# Shaping a helical minibinder against a bacterial nucleotidyltransferase domain

The starting design was an 88-residue helical minibinder that lay against its target mainly through its first helix, a loop and its fourth helix. The target was a bacterial protein containing a polymerase beta nucleotidyltransferase domain.

Target sequence: MNTLSASKREKITTILTKVLNSEEGVTFAYLYGSFVTDNFFRDIDIFIYTSEDKDFFVYPVNVKEKLFDAVAKSGIDTFVVDSFDVRIINDDPYDIMIDILREGRLIVDKEPDIRKDYIERISDEYRVNYFILDEAYGEDR

Starting binder sequence: MSEKETFEELKKRQKEERIAFARRKKDVMEKYMRGDVEFAFSSRGSGKSKEERLDRLLKSDNPEIRALIREYRKQKRRFEREERELRR

Here is the predicted structure of the unmutated complex.
Amino acid sequence: MNTLSASKREKITTILTKVLNSEEGVTFAYLYGSFVTDNFFRDIDIFIYTSEDKDFFVYPVNVKEKLFDAVAKSGIDTFVVDSFDVRIINDDPYDIMIDILREGRLIVDKEPDIRKDYIERISDEYRVNYFILDEAYGEDR
Amino acid sequence: MSEKETFEELKKRQKEERIAFARRKKDVMEKYMRGDVEFAFSSRGSGKSKEERLDRLLKSDNPEIRALIREYRKQKRRFEREERELRR
Repeated sequence: MNTLSASKREKITTILTKVLNSEEGVTFAYLYGSFVTDNFFRDIDIFIYTSEDKDFFVYPVNVKEKLFDAVAKSGIDTFVVDSFDVRIINDDPYDIMIDILREGRLIVDKEPDIRKDYIERISDEYRVNYFILDEAYGEDR
Repeated sequence: MSEKETFEELKKRQKEERIAFARRKKDVMEKYMRGDVEFAFSSRGSGKSKEERLDRLLKSDNPEIRALIREYRKQKRRFEREERELRR
């Protein structure tokens, strides 16, 4: 379990954002999980939408290594490669993604219209299945 | 022999092993219609941790799914140990 100051977490977030913005395959990305919400965390959870024909099983491995390398190069040595949990969200189901879209931290947004369409699809699927669309979404209705 | 050269060799080997595991995970998920495995690797909105979902898969009636989770955890522990030992 890791505990890091808000200042150090923000430094890490800046590094992750820079790396992910430079990645051709990253269309938008969120941080979520205990790194964002808790005083203690084990892993940093990164959720990326890819617009390229990336292999959804190989590309996350490539990305996590780049994230690790950049953070380590900055002098932060508290992590291992697998501390960065990278997941492609293109095909993830609505029940998983609604909380990430609502409570997650958006750090990369290269194609806002693509992200808007993604959010609308997830929200529509959620409404149909759970009938809670009138509750507080963090996004436009 | 420099530690940098040894570290780069370790990173390359671990990367290849991570990719091999990722492909094995894909094959298992597709073979069993992904329902059980897909849910276990997903981030559920209820706040359940990934480790709780993986623990649930260890109770699966499917021995290939159980083996997949055990190999994942074994590989992760080995990689962390190898990285620590190299940094010493």

The binder's first helix ran across the target's Phe57, Val58 and Val61 and on to the acidic Glu65, Asp69 and Asp82. The loop reached the target's strands near Phe47, and the fourth helix rested against target Val80 and Val81.

All structures and effects on binding described here were inferred by computation, and none was observed in an experiment. Each design was built from, and compared with, the best sequence up to that point, called the parent sequence.

## The middle of the first helix

The first substitution was R18N. The binder's Arg18 lay against target Val61 and Val81 and formed a salt bridge with Asp82, close to the like charge of target Lys64. The change was expected to reduce affinity. No reliable bound arrangement emerged, perhaps because asparagine is too short to cover the valines and has no charge to offer the aspartate.

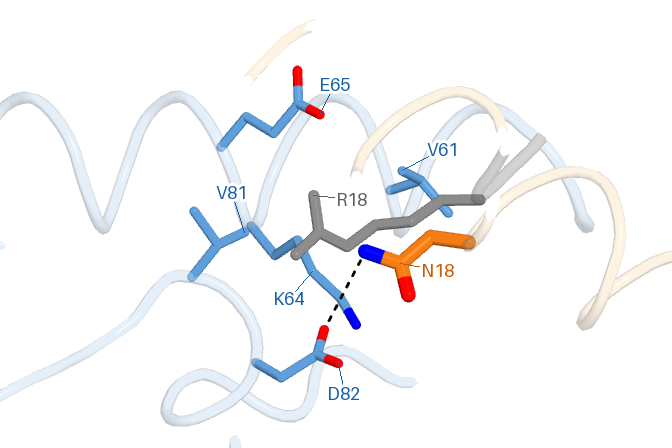
R18N beside target Val61, Val81 and Asp82, with the old side chain in gray, the new one in orange and target residues in blue. Only one of the repeated predictions is pictured each time, with dashes for its possible hydrogen bonds; the text counts only contacts that most of the models share.

R18P replaced the same arginine with proline. Lower affinity was again predicted, and the binder's placement was uncertain. Besides giving up the charge, proline lacks a backbone amide hydrogen and may have disturbed the helix.

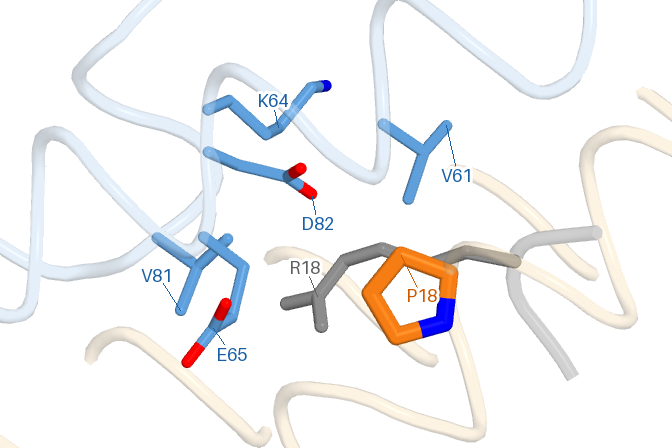
R18P with target Val61, Val81 and Asp82.

R18Q put glutamine, a longer relative of asparagine, between the target's valines and Asp82. It too was expected to reduce affinity, and it yielded no trustworthy complex. The extra reach of a neutral amide apparently could not stand in for arginine.

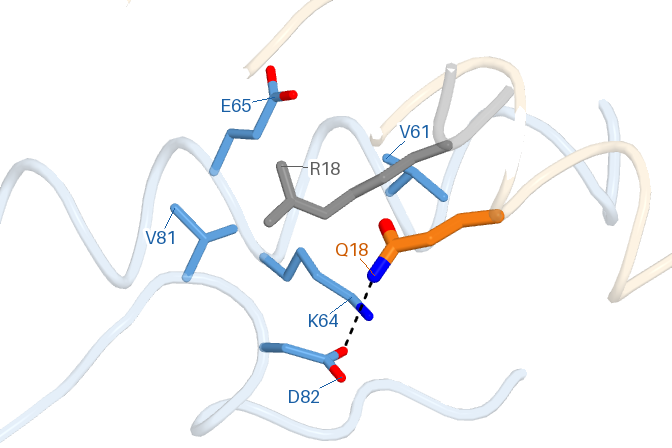
R18Q near target Val61, Lys64 and Asp82.

R18K kept the positive charge that had paired with target Asp82. Even so, predicted affinity fell, and the binder could not be placed with confidence. Charge alone seemed insufficient, suggesting a role for arginine's reach and its broad, hydrogen-bonding guanidinium group. The starting design remained the parent sequence.

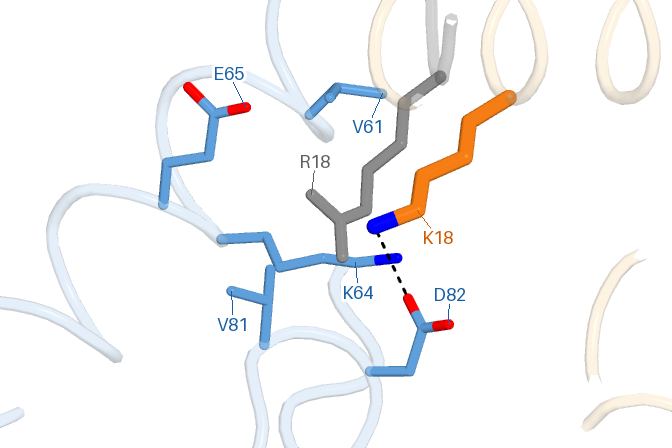
R18K among target Val61, Glu65, Val81 and Asp82.

## The second helix and the Phe57 patch

E38Y changed a glutamate in the binder's second helix that only grazed target Pro93. This substitution was expected to enhance affinity, and the design became the parent sequence. Tyr38 made just a faint contact with target Arg87, while the binder's distant Phe7 came to rest on target Phe68. These contacts did little to explain the gain, though removing an acid near an acid-rich surface may have helped.

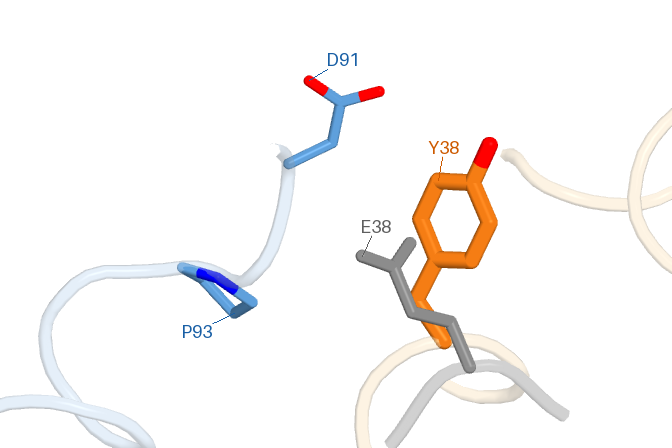
E38Y near target Asp91 and Pro93.

In K26M, methionine replaced a binder lysine that leaned on target Phe57. The expected effect was reduced affinity. Met26 still met the ring, and the binder's Ser43 gained a contact with target Asp45, so no lost contact accounted for the result. The positive charge may have been useful with target Asp55 nearby.

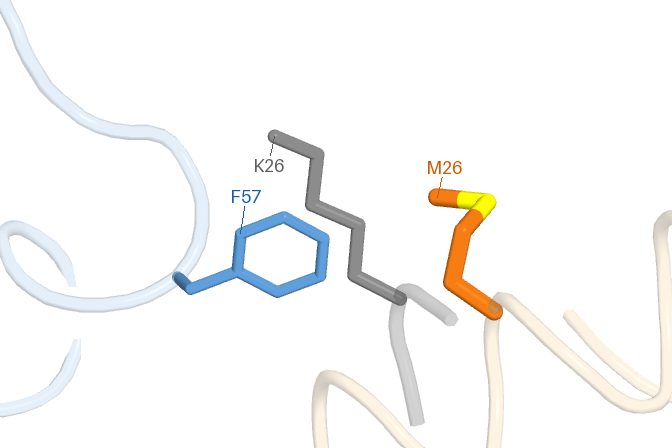
K26M next to target Phe57.

## The loop facing the target's strands

R44E reversed the charge of a binder residue that hydrogen-bonded to the backbone of target Asp95, touched Ile96 and paired with Asp99. Affinity was expected to stay about the same, and the parent sequence was retained. Glu44 held no lasting contact, and the binder shifted, gaining a salt bridge from its Lys26 to target Asp55 while its Glu80 left target Val80. The new pairing may have offset the losses.

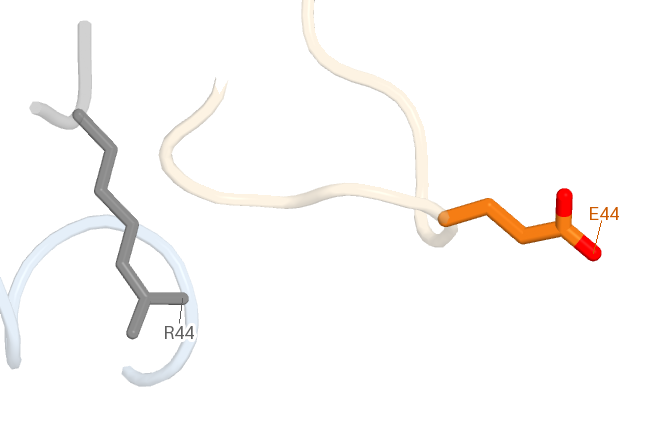
R44E, with the old binder superimposed on the new pose.

## Where the first and fourth helices met the target

The next design combined F7L, K15R and E80S. The binder's Phe7 had rested on target Phe68, its Lys15 had hydrogen-bonded to Asn62 and paired with Glu65, and its Glu80 had lain against Val80. Together, the substitutions were expected to reduce affinity. Arg15 preserved both polar interactions and also lay along Glu65, but Leu7 lost steady contact and Ser80 hardly reached the valine. Thinner packing was a plausible cause, although no single substitution could be blamed.

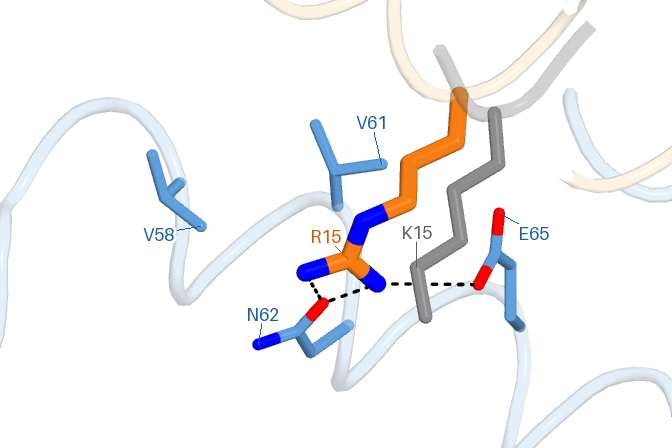
K15R with target Val61, Asn62 and Glu65.

K11I, K26I and E83D were also made together. In the parent sequence, Lys11 paired with target Asp69, Lys26 touched Phe57, and Glu83 covered Val80 and Val81 while hydrogen-bonding to the latter's backbone. A large reduction in affinity was expected, and no dependable bound structure was obtained. The design removed positive charge, shortened an acid and put β-branched residues into a helix, any of which could have contributed.

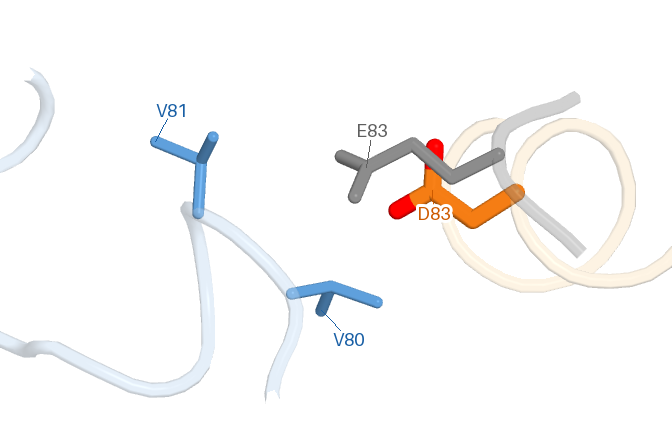
E83D beside target Val80 and Val81.

## Around Val58 and the edge of the site

R23L exchanged a binder arginine that merely brushed target Val58 for leucine. Enhanced affinity was expected, so this design took over as the parent sequence. Leu23 settled against the valine. Leucine favors helices, and its compact nonpolar end probably suited this hydrophobic spot better than a flexible, charged chain.

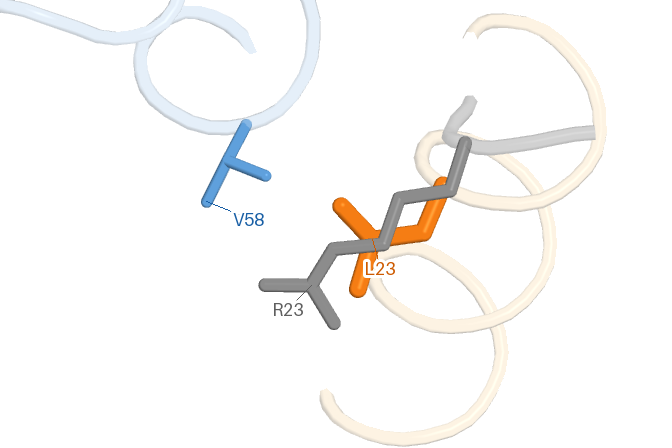
R23L next to target Val58.

G35R added a long side chain in the binder's second helix, where glycine had made no lasting target contact. The substitution was expected to reduce affinity. Arg35 hydrogen-bonded to the backbone of target Asp91, but the binder's Arg84 lost its contact with target Val80. A bond at the rim may have been poor compensation for disturbing the fit elsewhere.

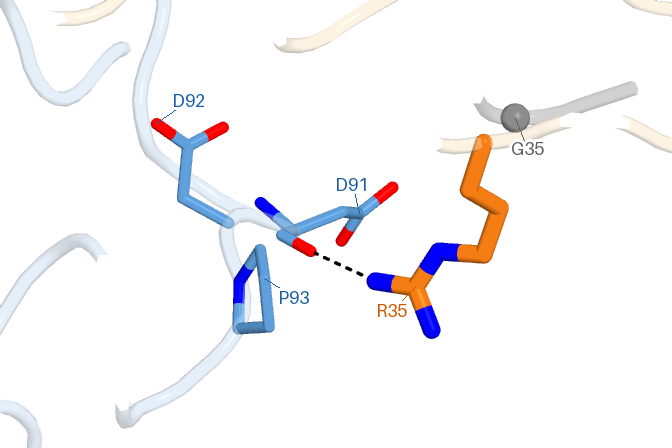
G35R by target Asp91, Asp92 and Pro93.

L23M altered the binder leucine seated on target Val58. Little change in affinity was expected, and leucine stayed. Met23 lightly touched target Asp55, Phe57 and Val58, so a looser, wider contact was apparently worth about as much as a snug one.

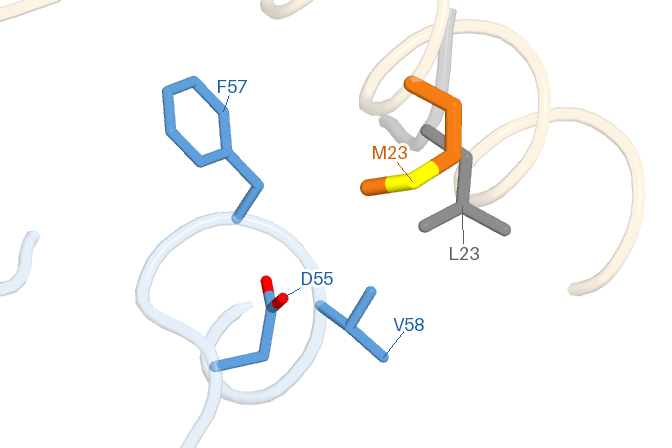
L23M near target Asp55, Phe57 and Val58.

## The early part of the first helix

K11V shortened a binder lysine that now both lay on target Phe68 and paired with Asp69. Predicted affinity dropped. Val11 only skimmed target Glu65, whose salt bridge passed from the binder's Lys15 to its Arg18. The binder's Arg44 gained a backbone hydrogen bond to target Arg87, but Glu83 lost its bond to target Val81 and Arg84 left target Val80. Together with the design containing Ile11, this suggested that the position needed length and positive charge.

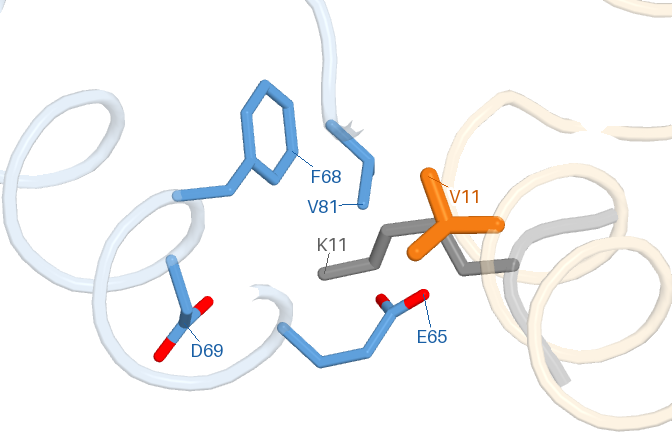
K11V with target Glu65, Phe68 and Asp69.

K4G removed a side chain near the binder's amino terminus that had no persistent contact with the target. Affinity was expected to be essentially unchanged, and the substitution was not kept. Gly4 likewise stayed clear of the target, as befitted a position outside the interface.

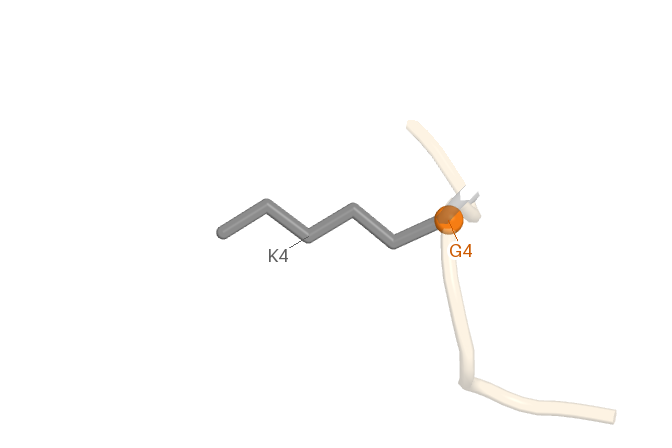
K4G near the binder's amino terminus.

## The loop and the fourth helix

Another design carried S43K, R84H and R87K. The binder's Ser43 had hydrogen-bonded to target Asp45 and Asp85, its Arg84 had touched Val80, and its Arg87 had bonded to the backbone of Asp77 and Phe79. This combination was expected to reduce affinity.

Lys43 formed a salt bridge with target Asp45 but gave up the serine's bonds. His84 made no steady contact, and Lys87 only brushed target Asp77 and Thr78. The binder's Lys15 also went from pairing with target Glu65 to simply resting against it. The new salt bridge probably could not repay the lost hydrogen bonds, though the individual effects were not separable.

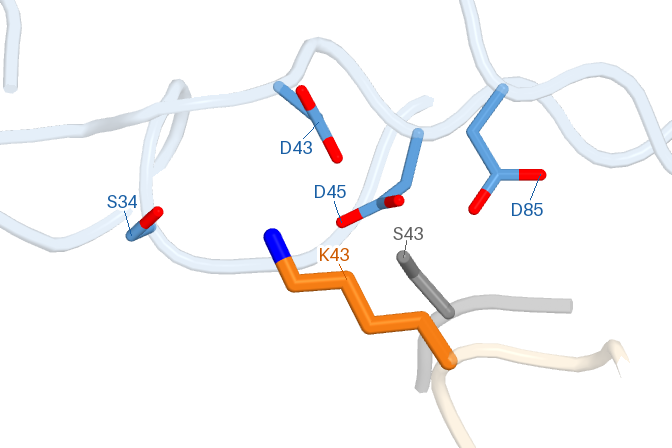
S43K beside target Asp43, Asp45 and Asp85.

## Around Glu65, Phe68 and Val81

K15R, R18K and E83S came as a set. The binder's Lys15 had engaged target Asn62 and Glu65, its Arg18 had contacted Val61, Val81 and Asp82, and its Glu83 had held Val80 and Val81. The expectation was for reduced affinity.

Arg15 kept target Glu65 but lost Asn62, and Ser83 fell out of contact. In this background Lys18 did have a modelled position, retaining target Val61 and Asp82 but not Val81. The binder's Lys11 moved against target Glu65 and Val81, while its Arg84 left Val80. Poorer coverage of the target's valines may have been the shared cost.

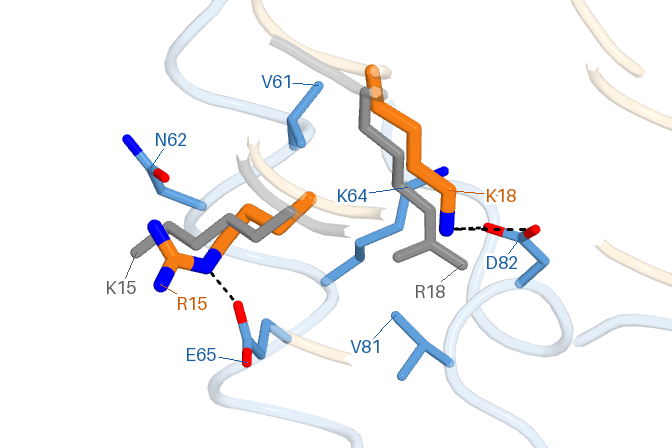
R18K and K15R with target Val61, Asn62, Glu65 and Asp82.

K11R, I19V and E83L formed the next combination. The binder's Lys11 had contacted target Phe68 and Asp69, its Ile19 had covered Val58 and Val61, and its Glu83 had lain on Val80 and Val81, with a hydrogen bond to the Val81 backbone. The design was expected to enhance affinity and became the parent sequence.

Arg11 retained the lysine's contacts and added a salt bridge to target Glu65 and a hydrogen bond to its backbone. Val19 kept only target Val58, and Leu83 spanned Phe68 and Val80. The binder's Lys15 traded its polar bonds for simple contact with target Glu65, Arg18 paired with that glutamate and drew away from target Lys64, and Lys26 reached target Asp55. A richer charge network and better nonpolar coverage plausibly contributed, but no substitution was tested alone.

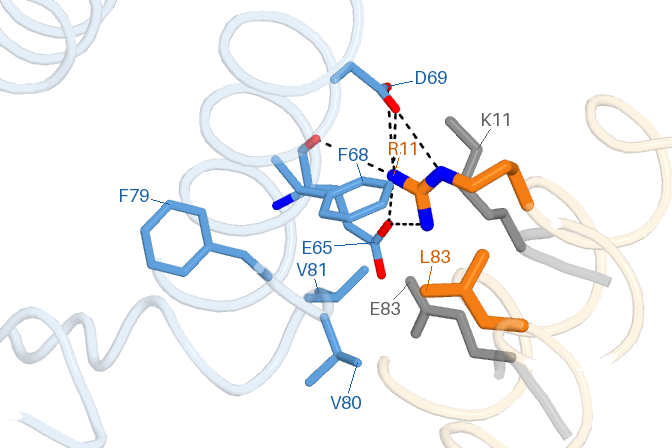
K11R and E83L around target Glu65, Phe68, Asp69 and Val80.

## The first helix beside Phe57

K25G removed a binder lysine side chain that lay against target Phe57. It was expected to reduce affinity, leaving the parent sequence in place. Gly25 scarcely met the ring, the binder's Phe39 lost contact with target Asp92, and its Glu80 came close to the like charge of target Asp82. Lost packing and glycine's tendency to loosen helices were both plausible reasons.

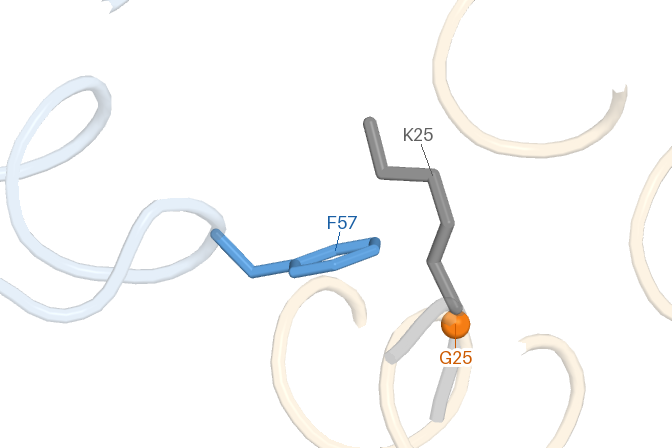
K25G next to target Phe57.

## What the target favored

The best design overall carried E38Y, R23L, K11R, I19V and E83L. It was expected to have greatly enhanced affinity relative to the start, and its interface was predicted with confidence.

Final binder sequence: MSEKETFEELRKRQKEERVAFALRKKDVMEKYMRGDVYFAFSSRGSGKSKEERLDRLLKSDNPEIRALIREYRKQKRRFERELRELRR

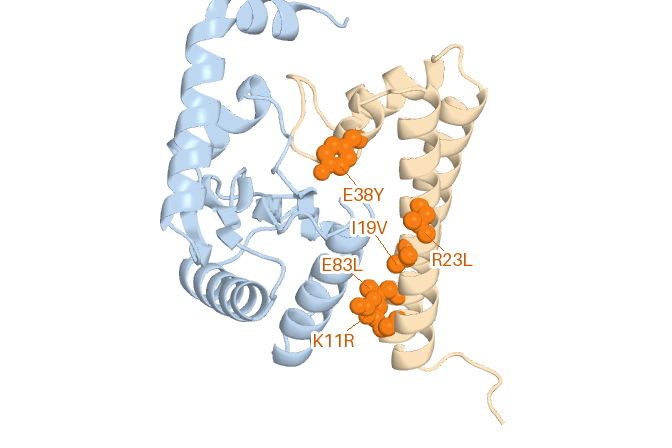
The final complex, with the target in pale blue, the binder in pale orange and side chains differing from the start as orange spheres.

The predictions favored long, positively charged side chains facing the target's Glu65, Asp69 and Asp82. Arginine at binder position 18 was preferred to every alternative tried, and the best design also had arginine at position 11. Both laid their chains over nonpolar residues while their tips reached acids.

The target's hydrophobic patches favored close coverage. Leucine or methionine at binder position 23 suited target Val58, and leucine at 83 fitted Phe68 and Val80 as part of a combination. Target Phe57 was surrounded by the binder's Ala22, Lys25, Lys26, Met29 and Tyr38, with lysine preferred to the alternatives at 25 and 26 and tyrosine preferred to glutamate at 38.

Elsewhere, the binder's Phe39 covered target Pro93 and Ile96, its small Ser43 hydrogen-bonded to Asp45 and Asp85, and its Arg87 held the backbone of Asp77 and Phe79, although none of these was tested alone. Binder positions 4 and 44 tolerated the changes tried.

The predictions argued against replacing the binder's Arg18, placing short nonpolar residues at 11, removing the charge at 26, or introducing glycine at 25 or arginine at 35. With less certainty, because they appeared only in combinations, they also disfavored small polar residues at 80 and 83, where the target's valines would be left uncovered.